# Fitting a nanobody to a helix-turn-helix protein

A phenylalanine sits on a loop near the start of the target, a helix-turn-helix domain protein from Pelotomaculum, ringed by framework side chains of the starting nanobody. Most of the remaining site is helical. All structures here are modeled, so read every effect on binding as a prediction.

Target: MKLFTIDDVSELISRIQADEAISLKLYTVGEVAKILKLNRITVYNYIKMKKLKATKIGRAYRIIETDLLDFVQEDIQKAANKKAYN

Starting nanobody: QVQLQESGGGSVQAGGSLTLSCAASGYTDNIWYMGWFRQAPGKENEGVAAIFVLLGRTTYADSVKGRFTISRDNAKDTVYLRMNSLKPEDTAIYYCASIVYDFDSGDVEYYWGQGTQVTVSS

In silico complex, binder last:
């Protein structure tokens, strides 16, 4: 069976980001934690390290949906690139 | 650790419709992405459609936009590819694929099914 390349996967992933409609939907840290299947402390650490873009509105962080998509897609893409060189 | 099973392939006349299914089993909790690729004899692999699982965002190859729809059953680890207005050039083996990603280790894994044949005759 012929294997699909990492470049094929990368192309398809990039199209998800390019095809999405403009979205201003906001998520809380708790909602992001549920979506990513991480604990809240881990999500907060990603925000503090500037890996996940967030804005503080009042007493809480808010994460724009497109920034959440970018975060996940960037991490997967980095892992895919590393796998390709091995 | 993930198994993918395609079904729903077959032969149809041009203009017809088919729906492909892909059921995932095993360690499915870390599936971030499911999609469909196809390969016709003598041609390069082509990404057809994909869904970002938890947010439901989708994308399509330009060649299938408006004709194909990818969807997911949230209660089952199953994605569907509804194919309408089929053309002879849609003839290919269709493979379901998934991306598994672990935030802790940074490991990414790709899984493919065995493929299902779609044949569209004029």
């Amino acid at each position: 069976m012929k294997l699909f390349t990492i470049d094929d996967v990368s192309e398809l992933i990039s199209r998800i980001q390019a095809d999405e409609a403009i979205s201003l939907k906001l998520y809380t840290v708790g909602e992001v934690a549920k979506i990513l299947k991480l604990n809240r402390i881990t999500v907060y650490n990603y925000i503090k390290m500037k890996k996940l873009k967030a804005t503080k509105i009042g007493r809480a962080y808010r994460i724009i949906e497109t920034d959440l998509l970018d975060f996940v897609q960037e991490d997967i893409q980095k892992a895919a690139n590393k796998k390709a060189y091995n | 650790q993930v198994q993918l099973q395609e079904s729903g392939g077959g032969s149809v006349q041009a203009g017809g419709s088919l729906t492909l299914s892909c059921a995932a089993s095993g360690y499915t909790d870390n599936i971030w992405y499911m999609g469909w690729f196809r390969q016709a004899p003598g041609k390069e692999n082509e990404g057809v459609a994909a869904i970002f699982v938890l947010l439901g965002r989708t994308t399509y190859a330009d060649s299938v936009k408006g004709r194909f729809t990818i969807s997911r059953d949230n209660a089952k680890d199953t994605v569907y590819l509804r194919m309408n207005s089929l053309k002879p050039e849609d003839t290919a083996i269709y493979y379901c694929a998934s991306i598994v990603y672990d935030f802790d280790s940074g490991d990414v894994e790709y899984y493919w099914g065995q493929g299902t044949q779609v044949t569209v005759s004029s």

Numbering runs sequentially along each chain, not by an antibody scheme. Each round makes swaps in the binder and compares the result with the parent sequence, the best design so far.

## CDR3 against the helices

Would I99V+F103H loosen the binder's grip? Yes, severely, by prediction. In the parent sequence, Ile99 rests on target Val9 and Ile13, and Phe103 on target Leu36, Leu38, Phe71 and Asp75. The variant has no reliable placement. Either a shorter side chain or a more polar ring could weaken these largely hydrophobic contacts.

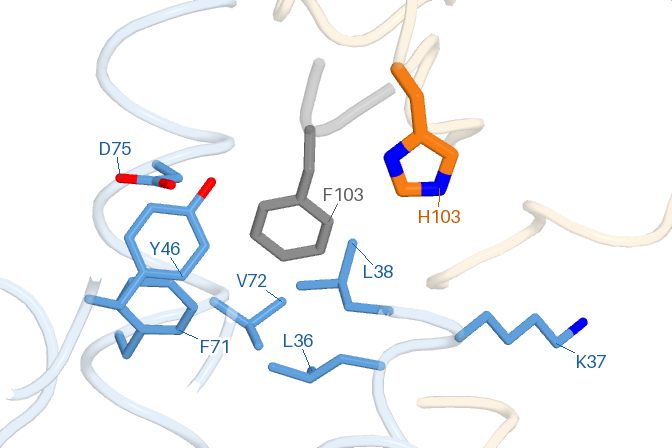
F103H is overlaid on the earlier pose near target Leu36, Leu38 and Phe71, with the old side chain gray, the new orange and target residues blue. Dashes in these pictures mark polar contacts in a single prediction; the discussion ignores those that don't recur across predictions.

Does I99T bind better or worse than the parent sequence? Far worse in the model, with no dependable bound arrangement. Threonine keeps isoleucine's branching but is shorter and carries a hydroxyl, probably a poor match for target Val9 and Ile13.

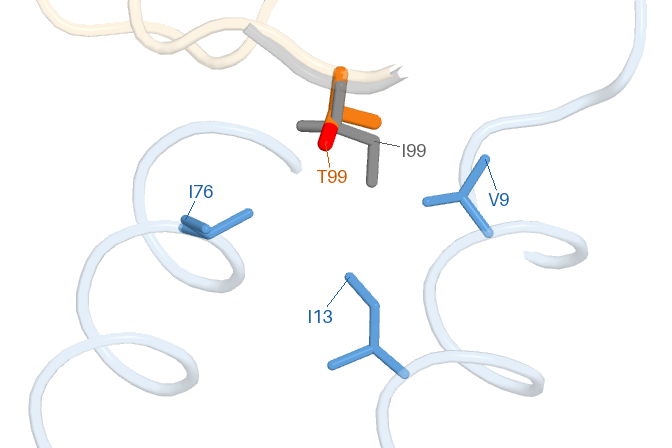
I99T is overlaid on the earlier pose near target Val9 and Ile13.

Is Y101N+F103I worth making for tighter binding? No, predicted binding falls sharply. The swaps remove Tyr101's ring from target Asp75, Ile76 and Ala79, and Phe103's from the neighboring leucine patch. The new contacts are uncertain, and the two effects cannot be separated here.

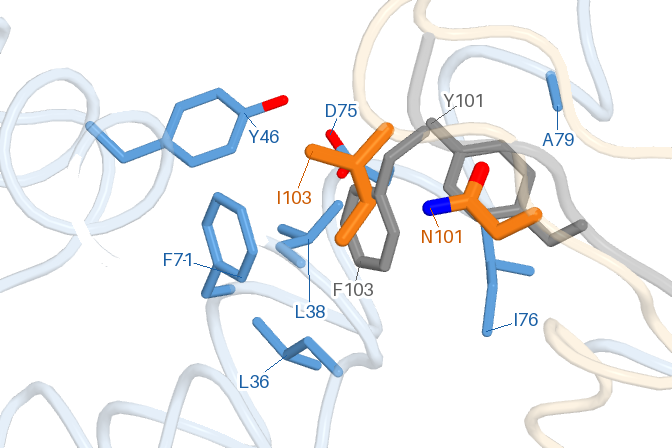
Y101N+F103I appears with target Leu36, Phe71, Asp75 and Ile76.

Would Y101N alone cost grip? Yes, a great deal is expected to go. Even with Phe103 intact, the binder finds no convincing position. Asparagine is probably too small and polar to cover the target helix as tyrosine does.

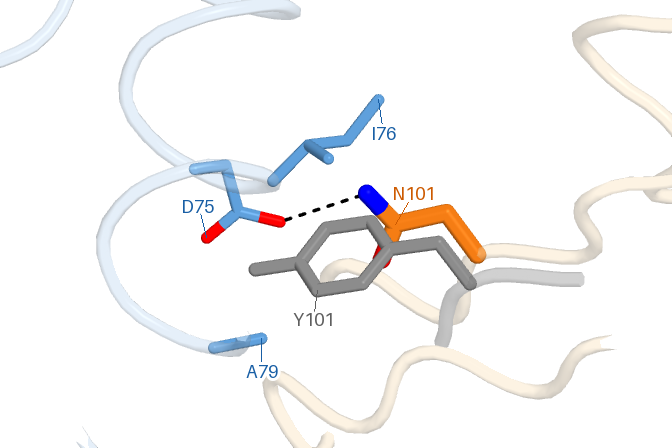
Y101N appears with target Asp75, Ile76 and Ala79.

## Along the target's first helix

Is A50T a better or worse binder? Better, as computed. Binder Ala50, in CDR2, touches only target Leu12, while threonine also reaches Ile16. The extra bulk plausibly fills a gap, although binder Asp62 loses its salt bridge to target Arg15. A50T joins the parent sequence.

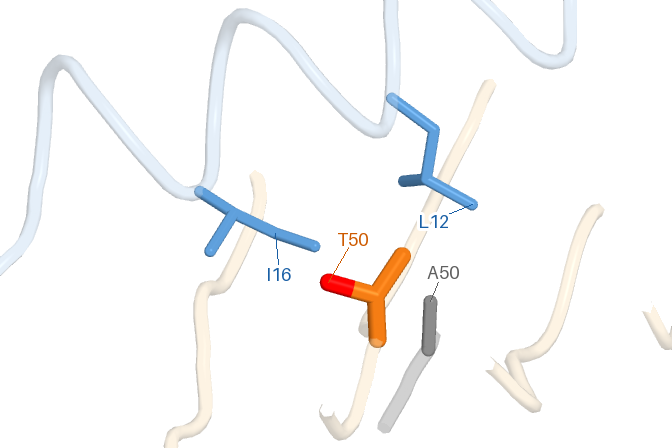
A50T is shown beside target Leu12 and Ile16.

Does A97V merit synthesis? No, it is predicted to bind worse. Ala97, at the base of CDR3, has no steady target contact, and valine only grazes target Val9. That small change does not explain the drop.

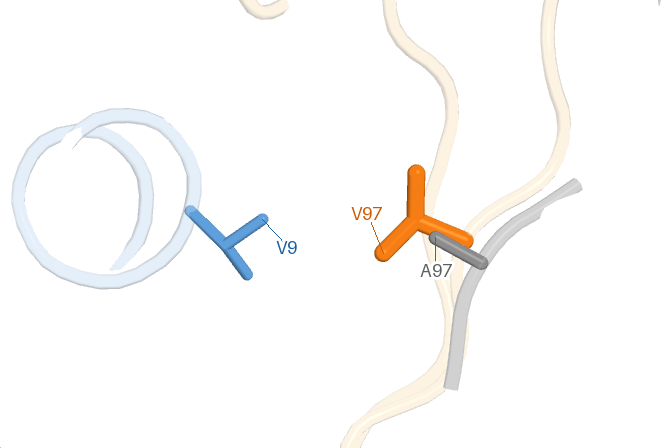
A97V is shown beside target Val9.

## Across the CDR loops

Would W32Y+V108W+Y110L weaken the hold? Yes, the modeled hold loosens. Binder Tyr32 trades tryptophan's packing on target Ile35, Leu36 and Ile76 for Val72 and a hydrogen bond to Leu36's backbone. Binder Trp108 adds target Ile6 and Ala80, while Leu110 keeps target Val9 but exchanges Ile6 for Thr5. New contacts do not guarantee a gain, and no single swap can be blamed.

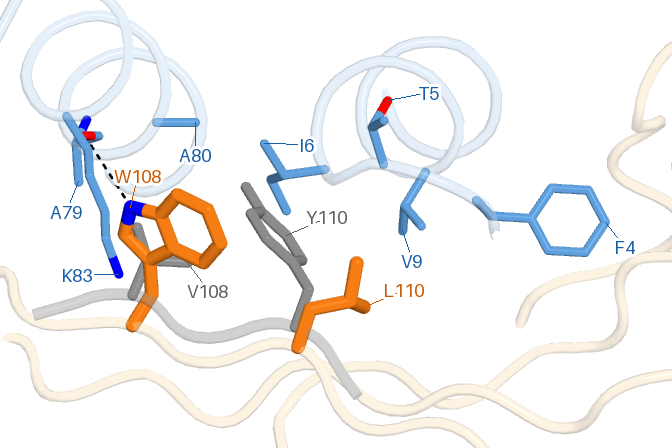
V108W+Y110L appears with target Ile6, Val9, Ala79 and Lys83.

How does R57G compare with the parent sequence? Its predicted binding is far worse. Arg57 in CDR2 only brushes target Glu20, Ala21 and Leu69, so contacts hardly explain why the variant lacks a trustworthy placement. Glycine may loosen the loop, or the lost charge may matter near target Glu65, arginine's partner in the starting design.

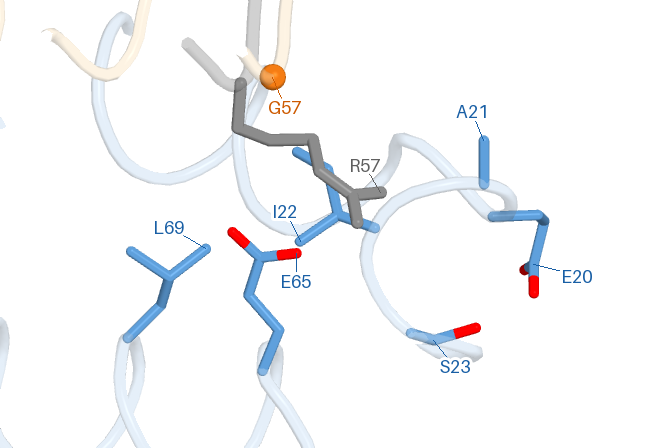
R57G is shown near target Glu20, Glu65 and Leu69.

Is Y33R+Y110H worth ordering? No, expect much weaker binding. Binder Tyr33 lies against target Ile16 and Ile76, and Tyr110 against target Ile6 and Val9. The variant's position is unresolved. A charge between isoleucines looks costly, but the smaller, polar histidine may contribute too.

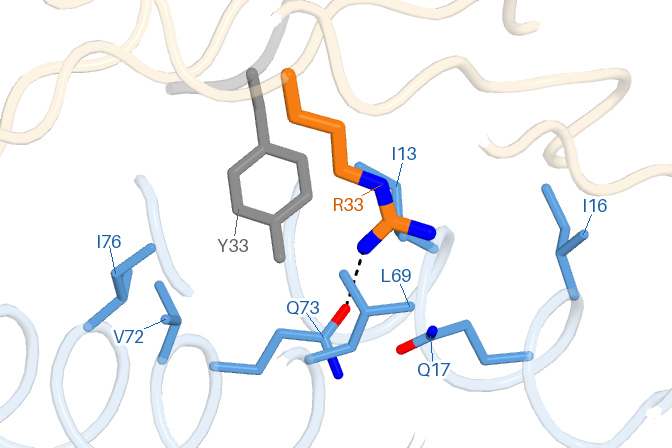
Y33R appears among target Ile13, Ile16, Val72 and Ile76.

Would Y110W lose grip? No, the predicted grip tightens. Tryptophan keeps target Val9 and trades Ile6 for Ala80 and Lys83. Its larger ring system spans two target helices, which may explain the gain. Y110W is carried forward.

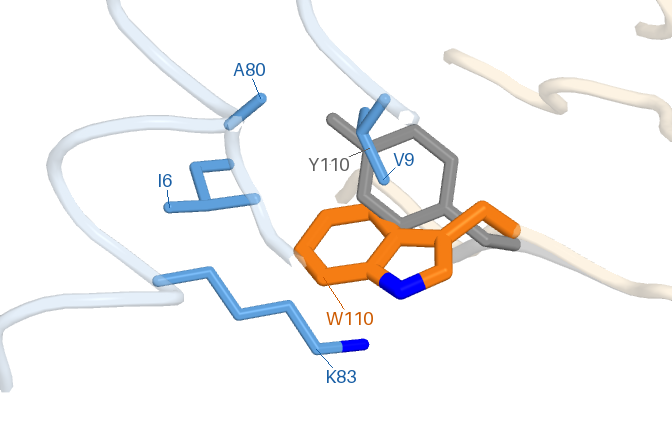
Y110W appears with target Ile6, Val9, Ala80 and Lys83.

Does Y101D+D104E bind better or worse? Much worse, the model predicts, and the new contacts are uncertain. In the parent sequence, Tyr101 hydrogen-bonds to target Asp75, and Asp104 touches target Leu38. Aspartate at 101 gives up the ring and may repel Asp75. The effect of D104E is not isolated.

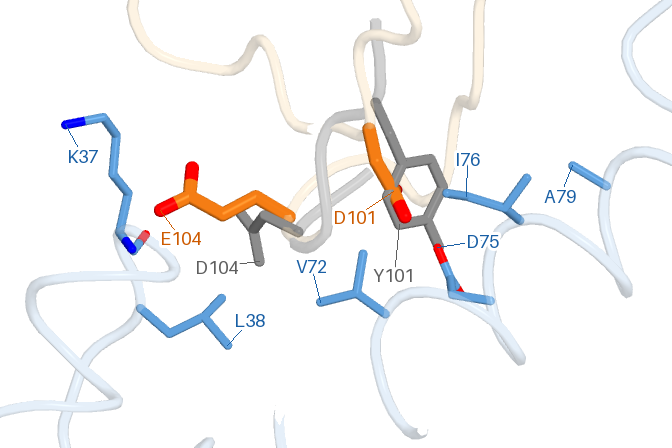
Y101D+D104E appears with target Leu38, Asp75 and Ile76.

Is Y101N+F103V a good candidate for tighter binding? No, computed binding drops steeply, leaving no clear docking position. Both rings leave the target surface around Leu36, Asp75 and Ile76. Y101N was already damaging alone, so this round says little about valine.

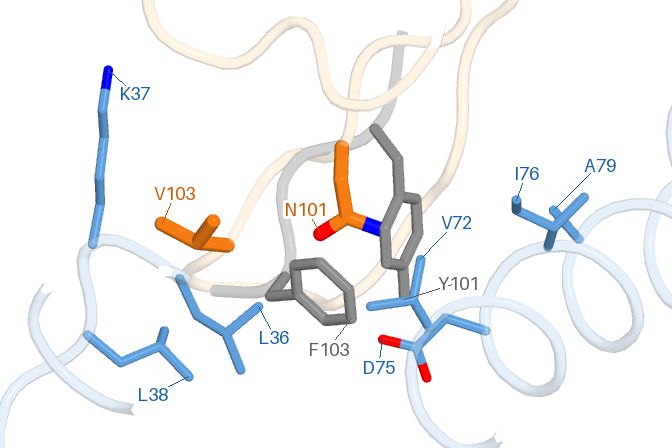
Y101N+F103V is shown near target Leu36, Asp75 and Ile76.

Would T50M+W110M slacken the grip? Yes, greatly, in the prediction. Binder Met50 touches target Leu12 as threonine does. Binder Met110 lies along target Phe4, Thr5, Ile6 and Val9 but gives up Ala80 and Lys83. Losing the bridge between helices may hurt, as may extra bulk at 50.

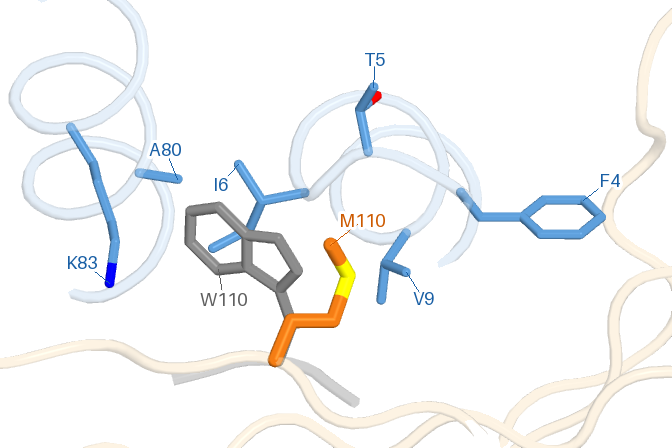
W110M appears with target Phe4, Val9, Ala80 and Lys83.

Does L54P+D104Y raise or lower affinity? It raises predicted affinity. Binder Pro54 only skims target Ile35, as leucine does. Binder Tyr104 keeps aspartate's contact with target Leu38 and adds hydrogen bonds to Asn39's backbone and side chain. These could anchor CDR3, though neither swap is tested alone. Both enter the parent sequence.

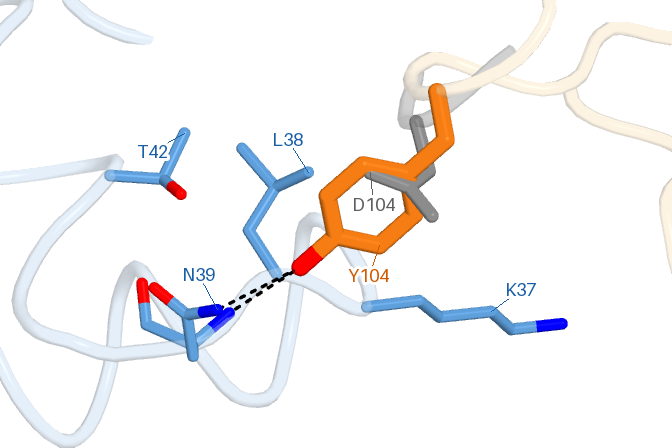
D104Y is shown beside target Leu38, Asn39 and Thr42.

## CDR2 and its surroundings

Is F52I worth synthesizing? No, it is expected to bind worse. Binder Phe52 presses on target Leu69 and Val72, whereas isoleucine meets Leu69 and Ile16. Binder Thr50 also loses its hydrogen bond to the target backbone at Leu12. Both side chains at 52 are hydrophobic, so shape and reach seem to matter.

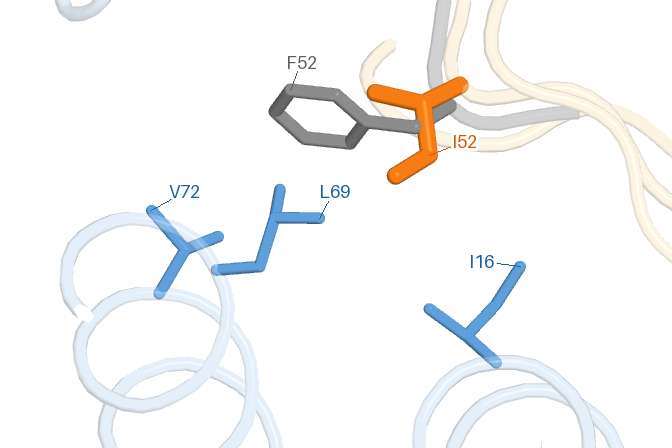
F52I appears with target Ile16, Leu69 and Val72.

Would W32F+T59S+A97M loosen the hold? No, the modeled hold strengthens. Binder Phe32 keeps target Leu36 but releases Ile76. Binder Ser59 retains threonine's hydrogen bond to the backbone of target Arg15 and adds one to Asp19. Where Ala97 scarcely meets target Leu12, methionine reaches Phe4, Asp8, Val9 and Leu12, perhaps because a long, flexible chain extends where branched valine cannot. All three swaps are kept and share the credit.

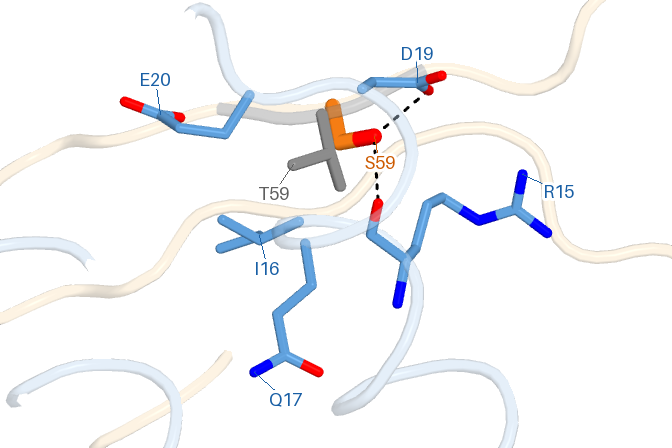
T59S is shown beside target Arg15, Ile16 and Asp19.

Is T50A+S59T better or worse than the parent sequence? Worse, by prediction. Binder Ala50 loses target Arg15, Ile16 and the hydrogen bond to Leu12's backbone, while Thr59 loses its bonds to target Arg15 and Asp19. This fits the earlier gain from A50T without isolating position 59.

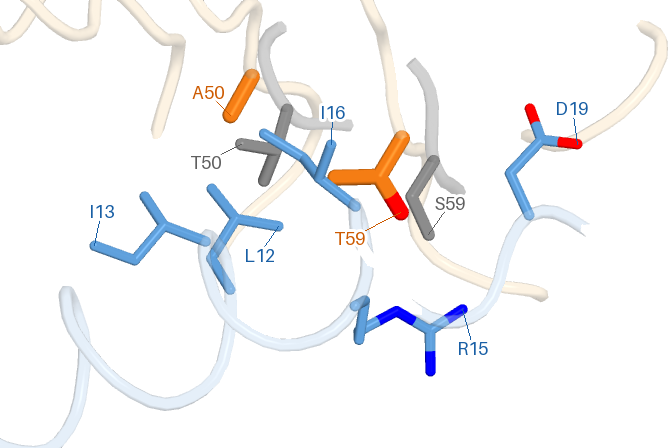
T50A+S59T appears with target Leu12, Arg15, Ile16 and Asp19.

Should you make F52L+R57Y for tighter binding? No, its computed binding is far weaker. Binder Leu52 only grazes target Ile16, Leu69 and Val72, which phenylalanine covers. Binder Tyr57 gains packing and a hydrogen bond to target Glu65 but forfeits arginine's salt bridges to Glu20 and Glu65. Either loss could matter.

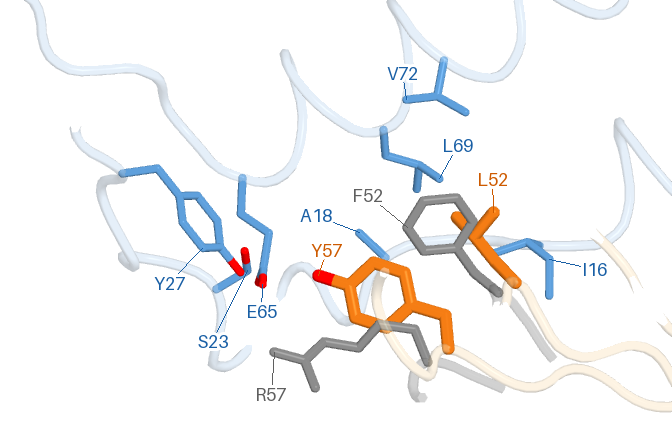
F52L+R57Y appears with target Ile16, Glu65, Leu69 and Val72.

## The whole interface

The best design carries W32F+A50T+L54P+T59S+A97M+D104Y+Y110W. It is predicted to bind far better than the start, and its interface is modeled with confidence.

Final nanobody: QVQLQESGGGSVQAGGSLTLSCAASGYTDNIFYMGWFRQAPGKENEGVATIFVPLGRTSYADSVKGRFTISRDNAKDTVYLRMNSLKPEDTAIYYCMSIVYDFYSGDVEWYWGQGTQVTVSS

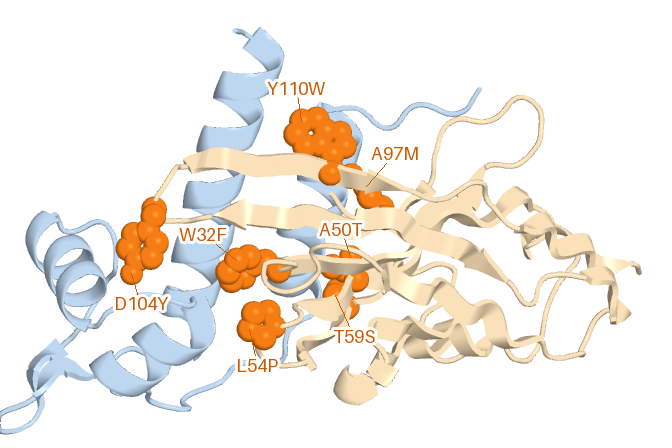
The final complex shows the target in pale blue and the binder in pale orange, with changed side chains as orange spheres.

The predictions favor broad hydrophobic coverage of the target's helices. Single swaps support binder Ile99 on the first helix, Tyr101 over target Asp75 and Ile76, Phe52 against target Leu69 and Val72, and Trp110 between helices. They also support the modest bulk of Thr50 beside target Leu12, and Arg57 near the target's glutamates.

Combined swaps suggest, less firmly, keeping aromatic binder residues at 33 and 103, a long methionine at 97, and hydrogen-bonding Ser59 and Tyr104 at the edges. The models disfavor shrinking the rings at 52 and 101, adding polarity at 99, placing valine at 97 and removing Arg57.